Q: The target is L-fucose mutarotase: MLKGIDPLLTPELLQALRAMGHGNTIAIVDANFPAASTGPPVIRLAGASVTDAANAILSLMPLDDFVDEAAWCMEVVGDPSADLPVYKEFRESMLKHEGGNFELKKLERMKFYEQASKAFCVVSTSETRLYGNLLLKKGVVRA

The starting design is a 76-residue minibinder: SFEGLATYIPGRPLTEAQREALQSMIAALDKEIAEARRELAAAEGAGASPERLRKLRWKLQITQMERARIQRELNQ

The two are predicted to dock like this:
């Protein structure tokens, strides 16, 4: 463990977050998401919820304020307007770390898979709730 | 259906609202499977690249697997 660093930020995850550049993305996905076949390297956080993983990542990784959209969850199949409790938890984590400067957007399920295939890495969690998937775009650290 | 999805926990006995939500997902996934099958068949008929065909087959496979998982929850 390190002072000031969330215990969920393993050496592998810390290395990935530091290696990511401005505009790179990271996907944080539920236990049933097909992470290993999506394409990017997989970092497994066994036992973590998707929201605990998101909170840990957002404690260090800034979101990209050079673009209109920097955070996306996955739309419910057949009900694009659904606002699930897991989405509320994502918004709360973003509010805590980014102060209300970013809006959580939605991607249709197959578009989410397509964007996840372009991510720097996929963080696989033990989240059991449906639609526990989040895509984040890294911004810049400002003084 | 929204309330059923919001409270759904895998492996627990389903309430009626949860059952209805999963049944609605099955219907939507069946529609997506049909669309993915048509897209794959069209790409095959057009002589699409091996890489394009692998991507389309993968999309179909992950959707079929999700449908199967949800159906197993409904069958418990």
């Amino acid at each position: 463990m390190l002072k000031g660093i969330d215990p969920l930020l393993t050496p592998e995850l810390l290395q990935a977050l530091r290696a990511m550049g401005h505009g790179n993305t990271i996907a944080i996905v539920d236990a049933n998401f097909p992470a290993a076949s999506t394409g990017p390297p997989v970092i497994r956080l066994a036992g973590a919820s998707v929201t605990d993983a998101a909170n840990a990542i957002l404690s260090l990784m800034p979101l990209d304020d050079f673009v209109d959209e920097a955070a996306w969850c996955m739309e419910v199949v057949g009900d694009p307007s659904a606002d699930l409790p897991v989405y509320k938890e994502f918004r709360e984590s973003m509010l805590k770390h980014e102060g209300g400067n970013f809006e959580l957007k939605k991607l249709e399920r197959m578009k989410f898979y397509e964007q996840a295939s372009k991510a720097f890495c996929v963080v696989s969690t033990s989240e059991t709730r449906l639609y526990g998937n989040l895509l984040l775009k890294k911004g810049v650290v400002r003084a | 259906s929204f309330e059923g999805l919001a409270t759904y926990i895998p492996g627990r006995p389903l309430t009626e609202a949860q059952r209805e939500a999963l049944q609605s997902m099955i219907a939507a996934l069946d529609k997506e499977i049909a669309e993915a099958r048509r897209e794959l068949a069209a790409a095959e008929g057009a002589g699409a690249s091996p890489e394009r065909l692998r991507k389309l087959r993968w999309k179909l496979q992950i959707t079929q697997m999700e449908r199967a998982r949800i159906q197993r929850e409904l069958n418990q």

Where do they meet?

A: The binder's first two helices and nearby loops lie against target residues including Val76, Val77, Pro85, Leu130 and Tyr131. Its third helix faces the target's Asn32, Pro34, Arg109, Met110 and Tyr113. These structures are predicted, and every binding outcome is computed from them rather than measured.

Q: What does the first trial's substitution, Thr63Ile, do to the binder?

A: Thr63, in helix 3, touches and hydrogen-bonds to target Arg109. The substitution is predicted to strengthen binding, so this variant becomes the reference, the design that trials build on and are compared with. Ile63 rests against target Met110, and that nonpolar pairing probably outweighs the lost hydrogen bond.

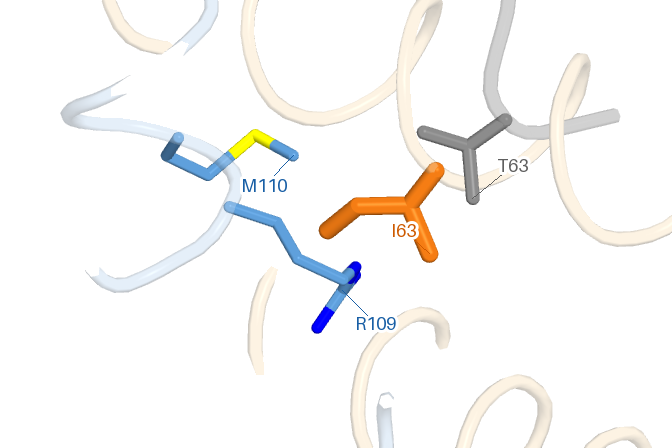
Thr63Ile is shown with the old side chain gray, the new one orange, and target Arg109 and Met110 blue. Throughout, dashed lines are the polar contacts of just the one model drawn; some don't hold up in repeat predictions, and the text doesn't count them.

Q: What about Leu22Met, in helix 2?

A: Leu22 only grazes target Leu130. Predicted binding strengthens, and Met22 joins the reference. It has the same marginal contact, so the contacts do not explain the gain.

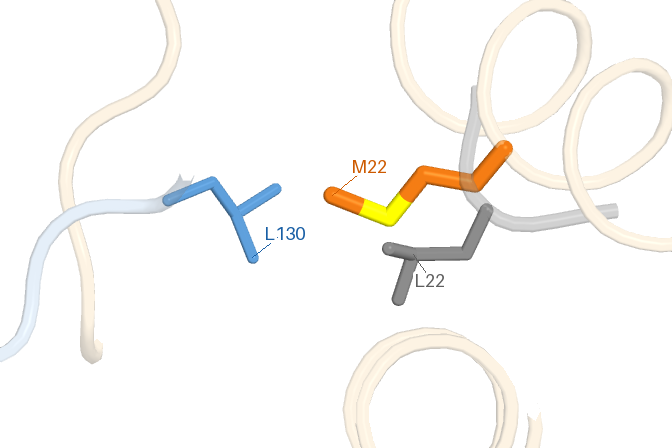
Leu22Met is shown near target Leu130.

Q: And Ser1Tyr, Pro10Asp and Ile63Asp together?

A: In the binder's loops, Ser1 brushes target Asp79 and Ser81, and Pro10 sits on target Thr128; Ile63 meets target Met110. The combination is predicted to weaken binding greatly and is dropped. Tyr1 and Asp10 find no lasting partner, while Asp63 forms a salt bridge with target Arg109. Lost nonpolar packing may outweigh that bridge, but no single substitution can be blamed.

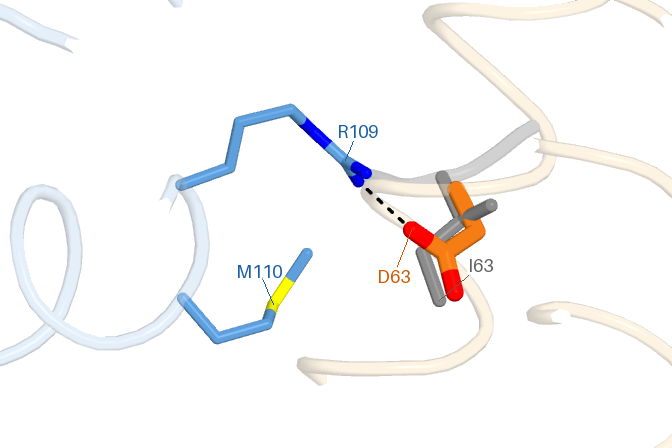
Ile63Asp is shown with target Arg109 and Met110.

Q: How does Ala28Gly fare?

A: Ala28, in helix 2, lightly touches target Val77 and Gly78. Modelled binding is much weaker. Gly28 still skims Val77, so the cost may lie in glycine's tendency to destabilize helices.

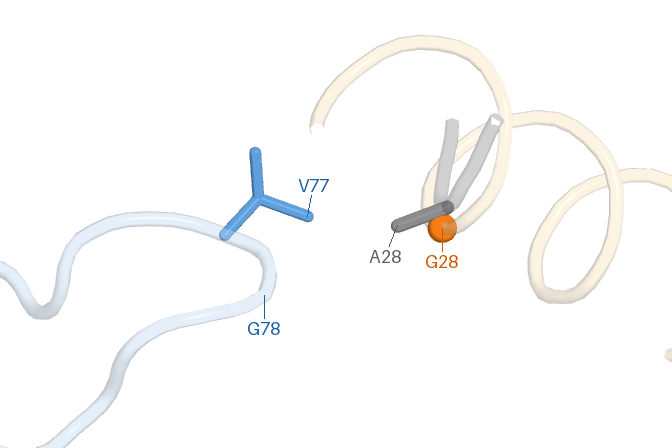
Ala28Gly appears beside target Val77 and Gly78.

Q: What happens with Phe2Arg, Met25Tyr and Leu29Met?

A: Phe2, in the opening loop, lies against target Asp79 and makes a backbone hydrogen bond to it. In helix 2, Met25 and Leu29 cover target Val77, with Met25 also reaching target Tyr131. Together the substitutions are predicted to weaken binding sharply. The variant cannot be placed reliably, and their effects cannot be separated.

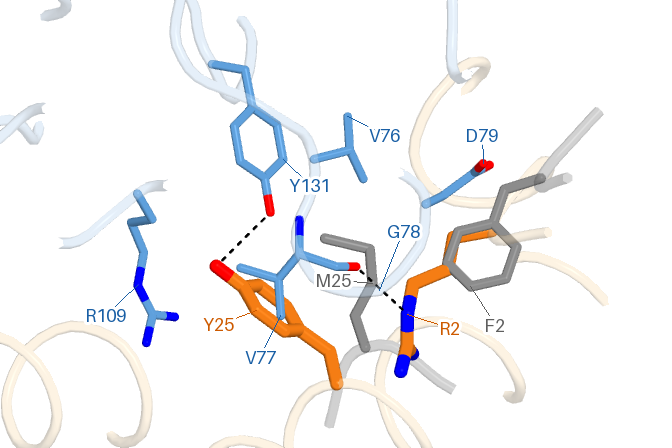
Phe2Arg and Met25Tyr appear with target residues including Val77, Asp79 and Tyr131.

Q: And Phe2Ile alone?

A: Replacing the ring that meets target Asp79 leaves predicted binding about the same, so the reference stays. Ile2 contacts target Ala82 instead, suggesting that this end of the binder can adapt.

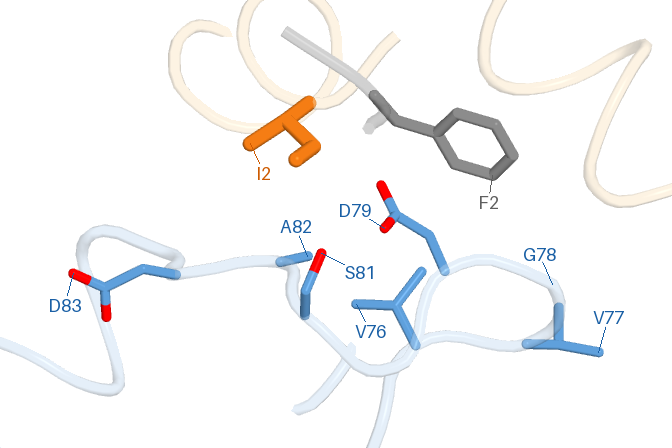
Phe2Ile is shown by the target loop containing Asp79 and Ala82.

Q: What does Glu66Leu do?

A: Glu66, in helix 3, nestles against target Arg109 and Tyr113, with a salt bridge to the first and a hydrogen bond to the second. Binding is predicted to weaken greatly. Leu66 still touches Arg109 but can make neither polar bond, the likely cause. Binder Met65 and Ile70 also lose their respective contacts with target Pro34 and Leu130, though binder Ile62 picks up Pro34.

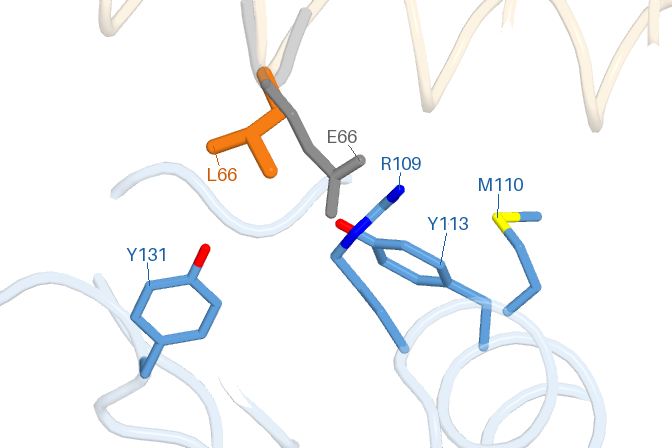
Glu66Leu appears with target Arg109, Met110, Tyr113 and Tyr131.

Q: How about Phe2Asn?

A: Phe2 offers target Asp79 both packing and a backbone hydrogen bond. Computed binding is essentially unchanged, and the reference stands. Asn2 keeps just the hydrogen bond, so the ring seems dispensable.

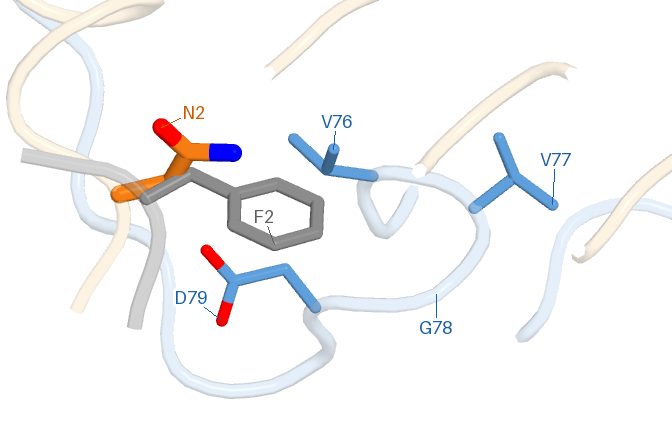
Phe2Asn is shown beside target Val76 through Asp79.

Q: And Met25Ser?

A: Met25 spans target Val77 and Tyr131. The substitution is predicted to weaken binding severely. No dependable binding arrangement emerges; serine is plausibly too short and polar to cover this hydrophobic patch.

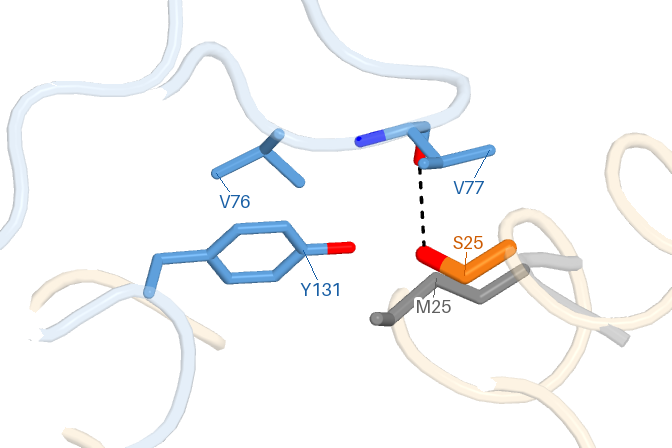
Met25Ser appears with target Val76, Val77 and Tyr131.

Q: What comes of Arg69Lys?

A: Arg69, in helix 3, leans on target Asn32. Predicted binding weakens, so arginine stays. Lys69 retains both the contact and the positive charge, leaving the loss unexplained.

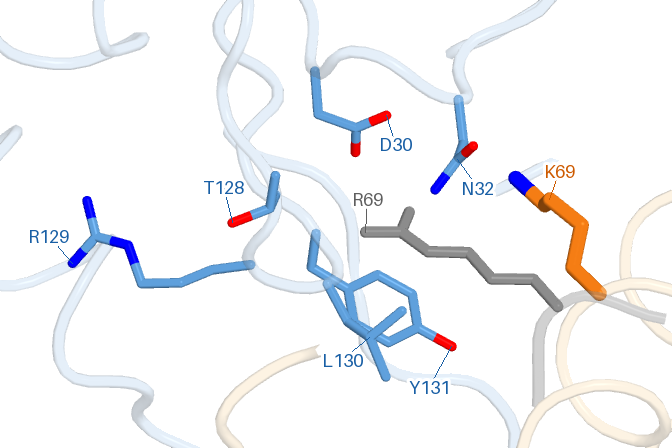
Arg69Lys is shown among target residues including Asn32 and Leu130.

Q: What about Glu66Met?

A: This replaces the carboxylate bonded to target Arg109 and Tyr113, and modelled binding is far weaker. Met66 settles against target Tyr131, and binder Ile63 loses touch with target Met110. As with leucine, nonpolar contact apparently cannot replace glutamate's polar bonds.

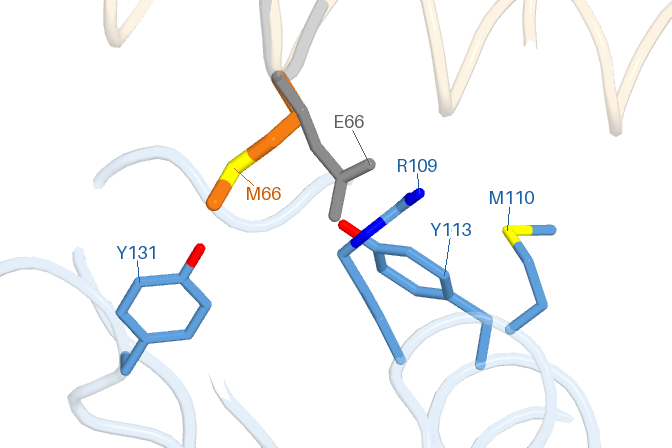
Glu66Met appears with target Arg109, Met110, Tyr113 and Tyr131.

Q: And Phe2Met, Ala6Lys and Ile62Leu together?

A: Phe2 meets target Asp79, Ala6 in helix 1 grazes target Leu84 and Pro85, and Ile62 in helix 3 sits against target Met110 and Tyr113. The set is predicted to strengthen binding, and all three enter the reference. Met2 touches target Val76 and Asp79 without the backbone hydrogen bond, Lys6 rests on Pro85, and Leu62 keeps isoleucine's partners. Fuller packing may help, though no substitution can be credited individually.

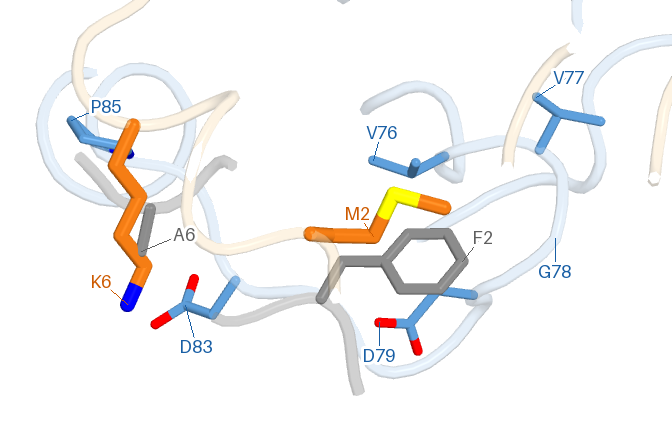
Phe2Met and Ala6Lys are shown with target residues including Val76, Asp79 and Pro85.

Q: How does Arg69Asn compare?

A: Arg69 still lies against target Asn32. Predicted binding hardly moves, and the reference is retained. Asn69 only brushes Asn32, so neither close contact nor positive charge seems essential here, and lysine's result remains puzzling.

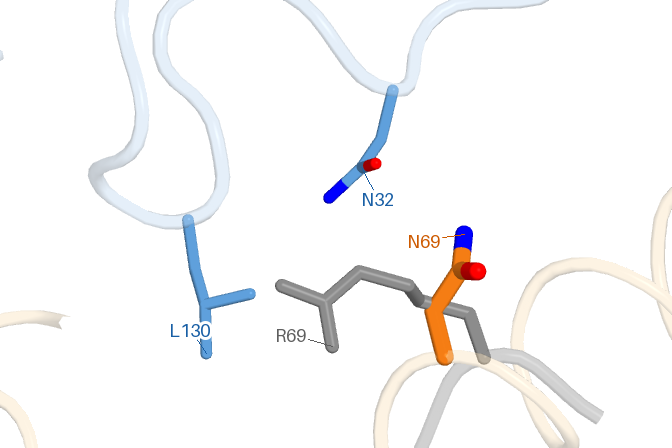
Arg69Asn appears near target Asn32 and Leu130.

Q: What of Met25Leu, Glu32Leu and Glu66Leu?

A: Met25 covers target Val77 and Tyr131. Glu32, in helix 2, forms a salt bridge with target Arg109 while near the like-charged target Glu108, and Glu66 bonds to target Arg109 and Tyr113. A large weakening of binding is predicted, with no trustworthy placement. Losing both salt bridges is a plausible cause, consistent with Glu66Leu alone, but the other substitutions' shares are unknown.

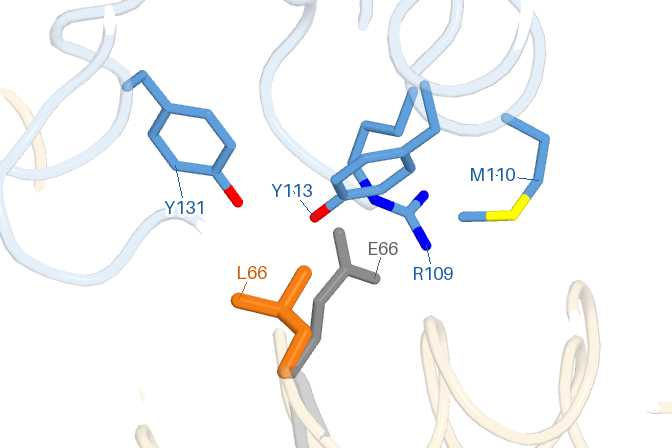
Glu66Leu is overlaid on the earlier design's pose, with target Arg109, Met110, Tyr113 and Tyr131.

Q: And Leu62Lys?

A: Leu62 fits against target Met110 and Tyr113. Lysine is predicted to weaken binding greatly. The binder's position becomes uncertain, perhaps because burying a charge against these side chains is costly.

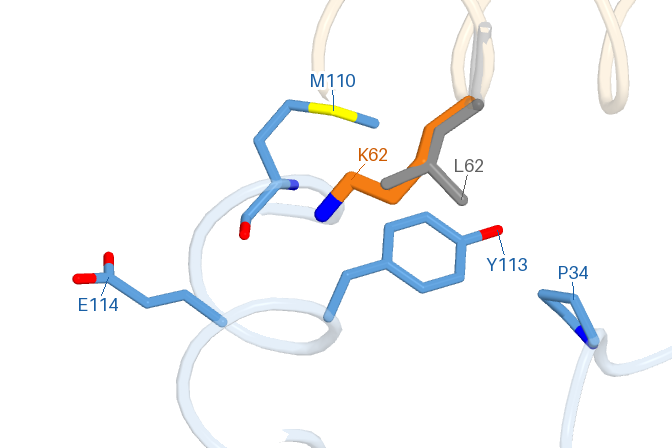
Leu62Lys is overlaid on the earlier design's pose, with target Pro34, Met110, Tyr113 and Glu114.

Q: What does Met25Trp do?

A: Met25 lies across target Val77 and Tyr131. Computed binding is much weaker, and the variant has no reliable placement. Tryptophan may be too bulky where serine is too small, suggesting that fit matters as well as hydrophobicity.

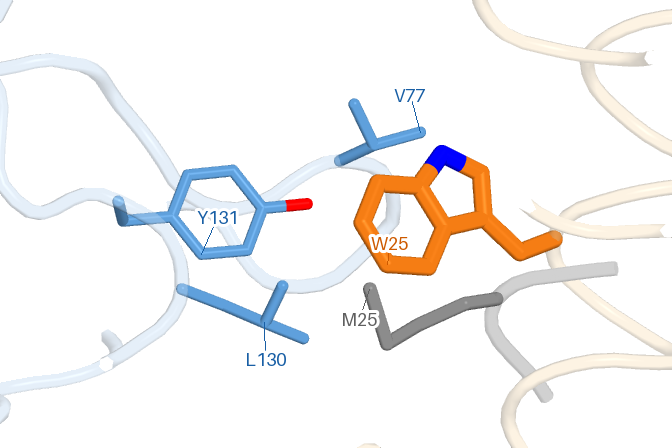
Met25Trp appears with target Val77, Leu130 and Tyr131.

Q: Which design comes out best overall?

A: The reference carrying Phe2Met, Ala6Lys, Leu22Met, Ile62Leu and Thr63Ile has a confidently modelled interface and is predicted to bind far better than the start.

Its sequence is: SMEGLKTYIPGRPLTEAQREAMQSMIAALDKEIAEARRELAAAEGAGASPERLRKLRWKLQLIQMERARIQRELNQ

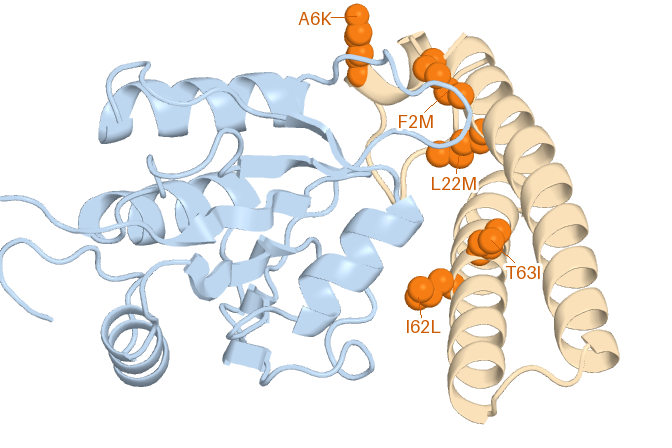
The whole complex shows the target in pale blue and the binder in pale orange, with side chains that differ from the start as orange spheres.

Q: What does this target want from a binder?

A: The predictions favor glutamate at binder position 66, bonded to target Arg109 and Tyr113, with binder Glu32 also pairing with Arg109, though that contribution is never isolated. Nearby, they favor aliphatic side chains, binder Leu62 and Ile63, against target Met110. On helix 2 they favor Met25 across target Val77 and Tyr131, alanine at 28 and, for unclear reasons, methionine at 22.

Binder position 2 accepts varied side chains, and 69 takes arginine or asparagine better than lysine. The predictions argue against leucine or methionine at 66, lysine at 62, glycine at 28, and a very small or very bulky residue at 25.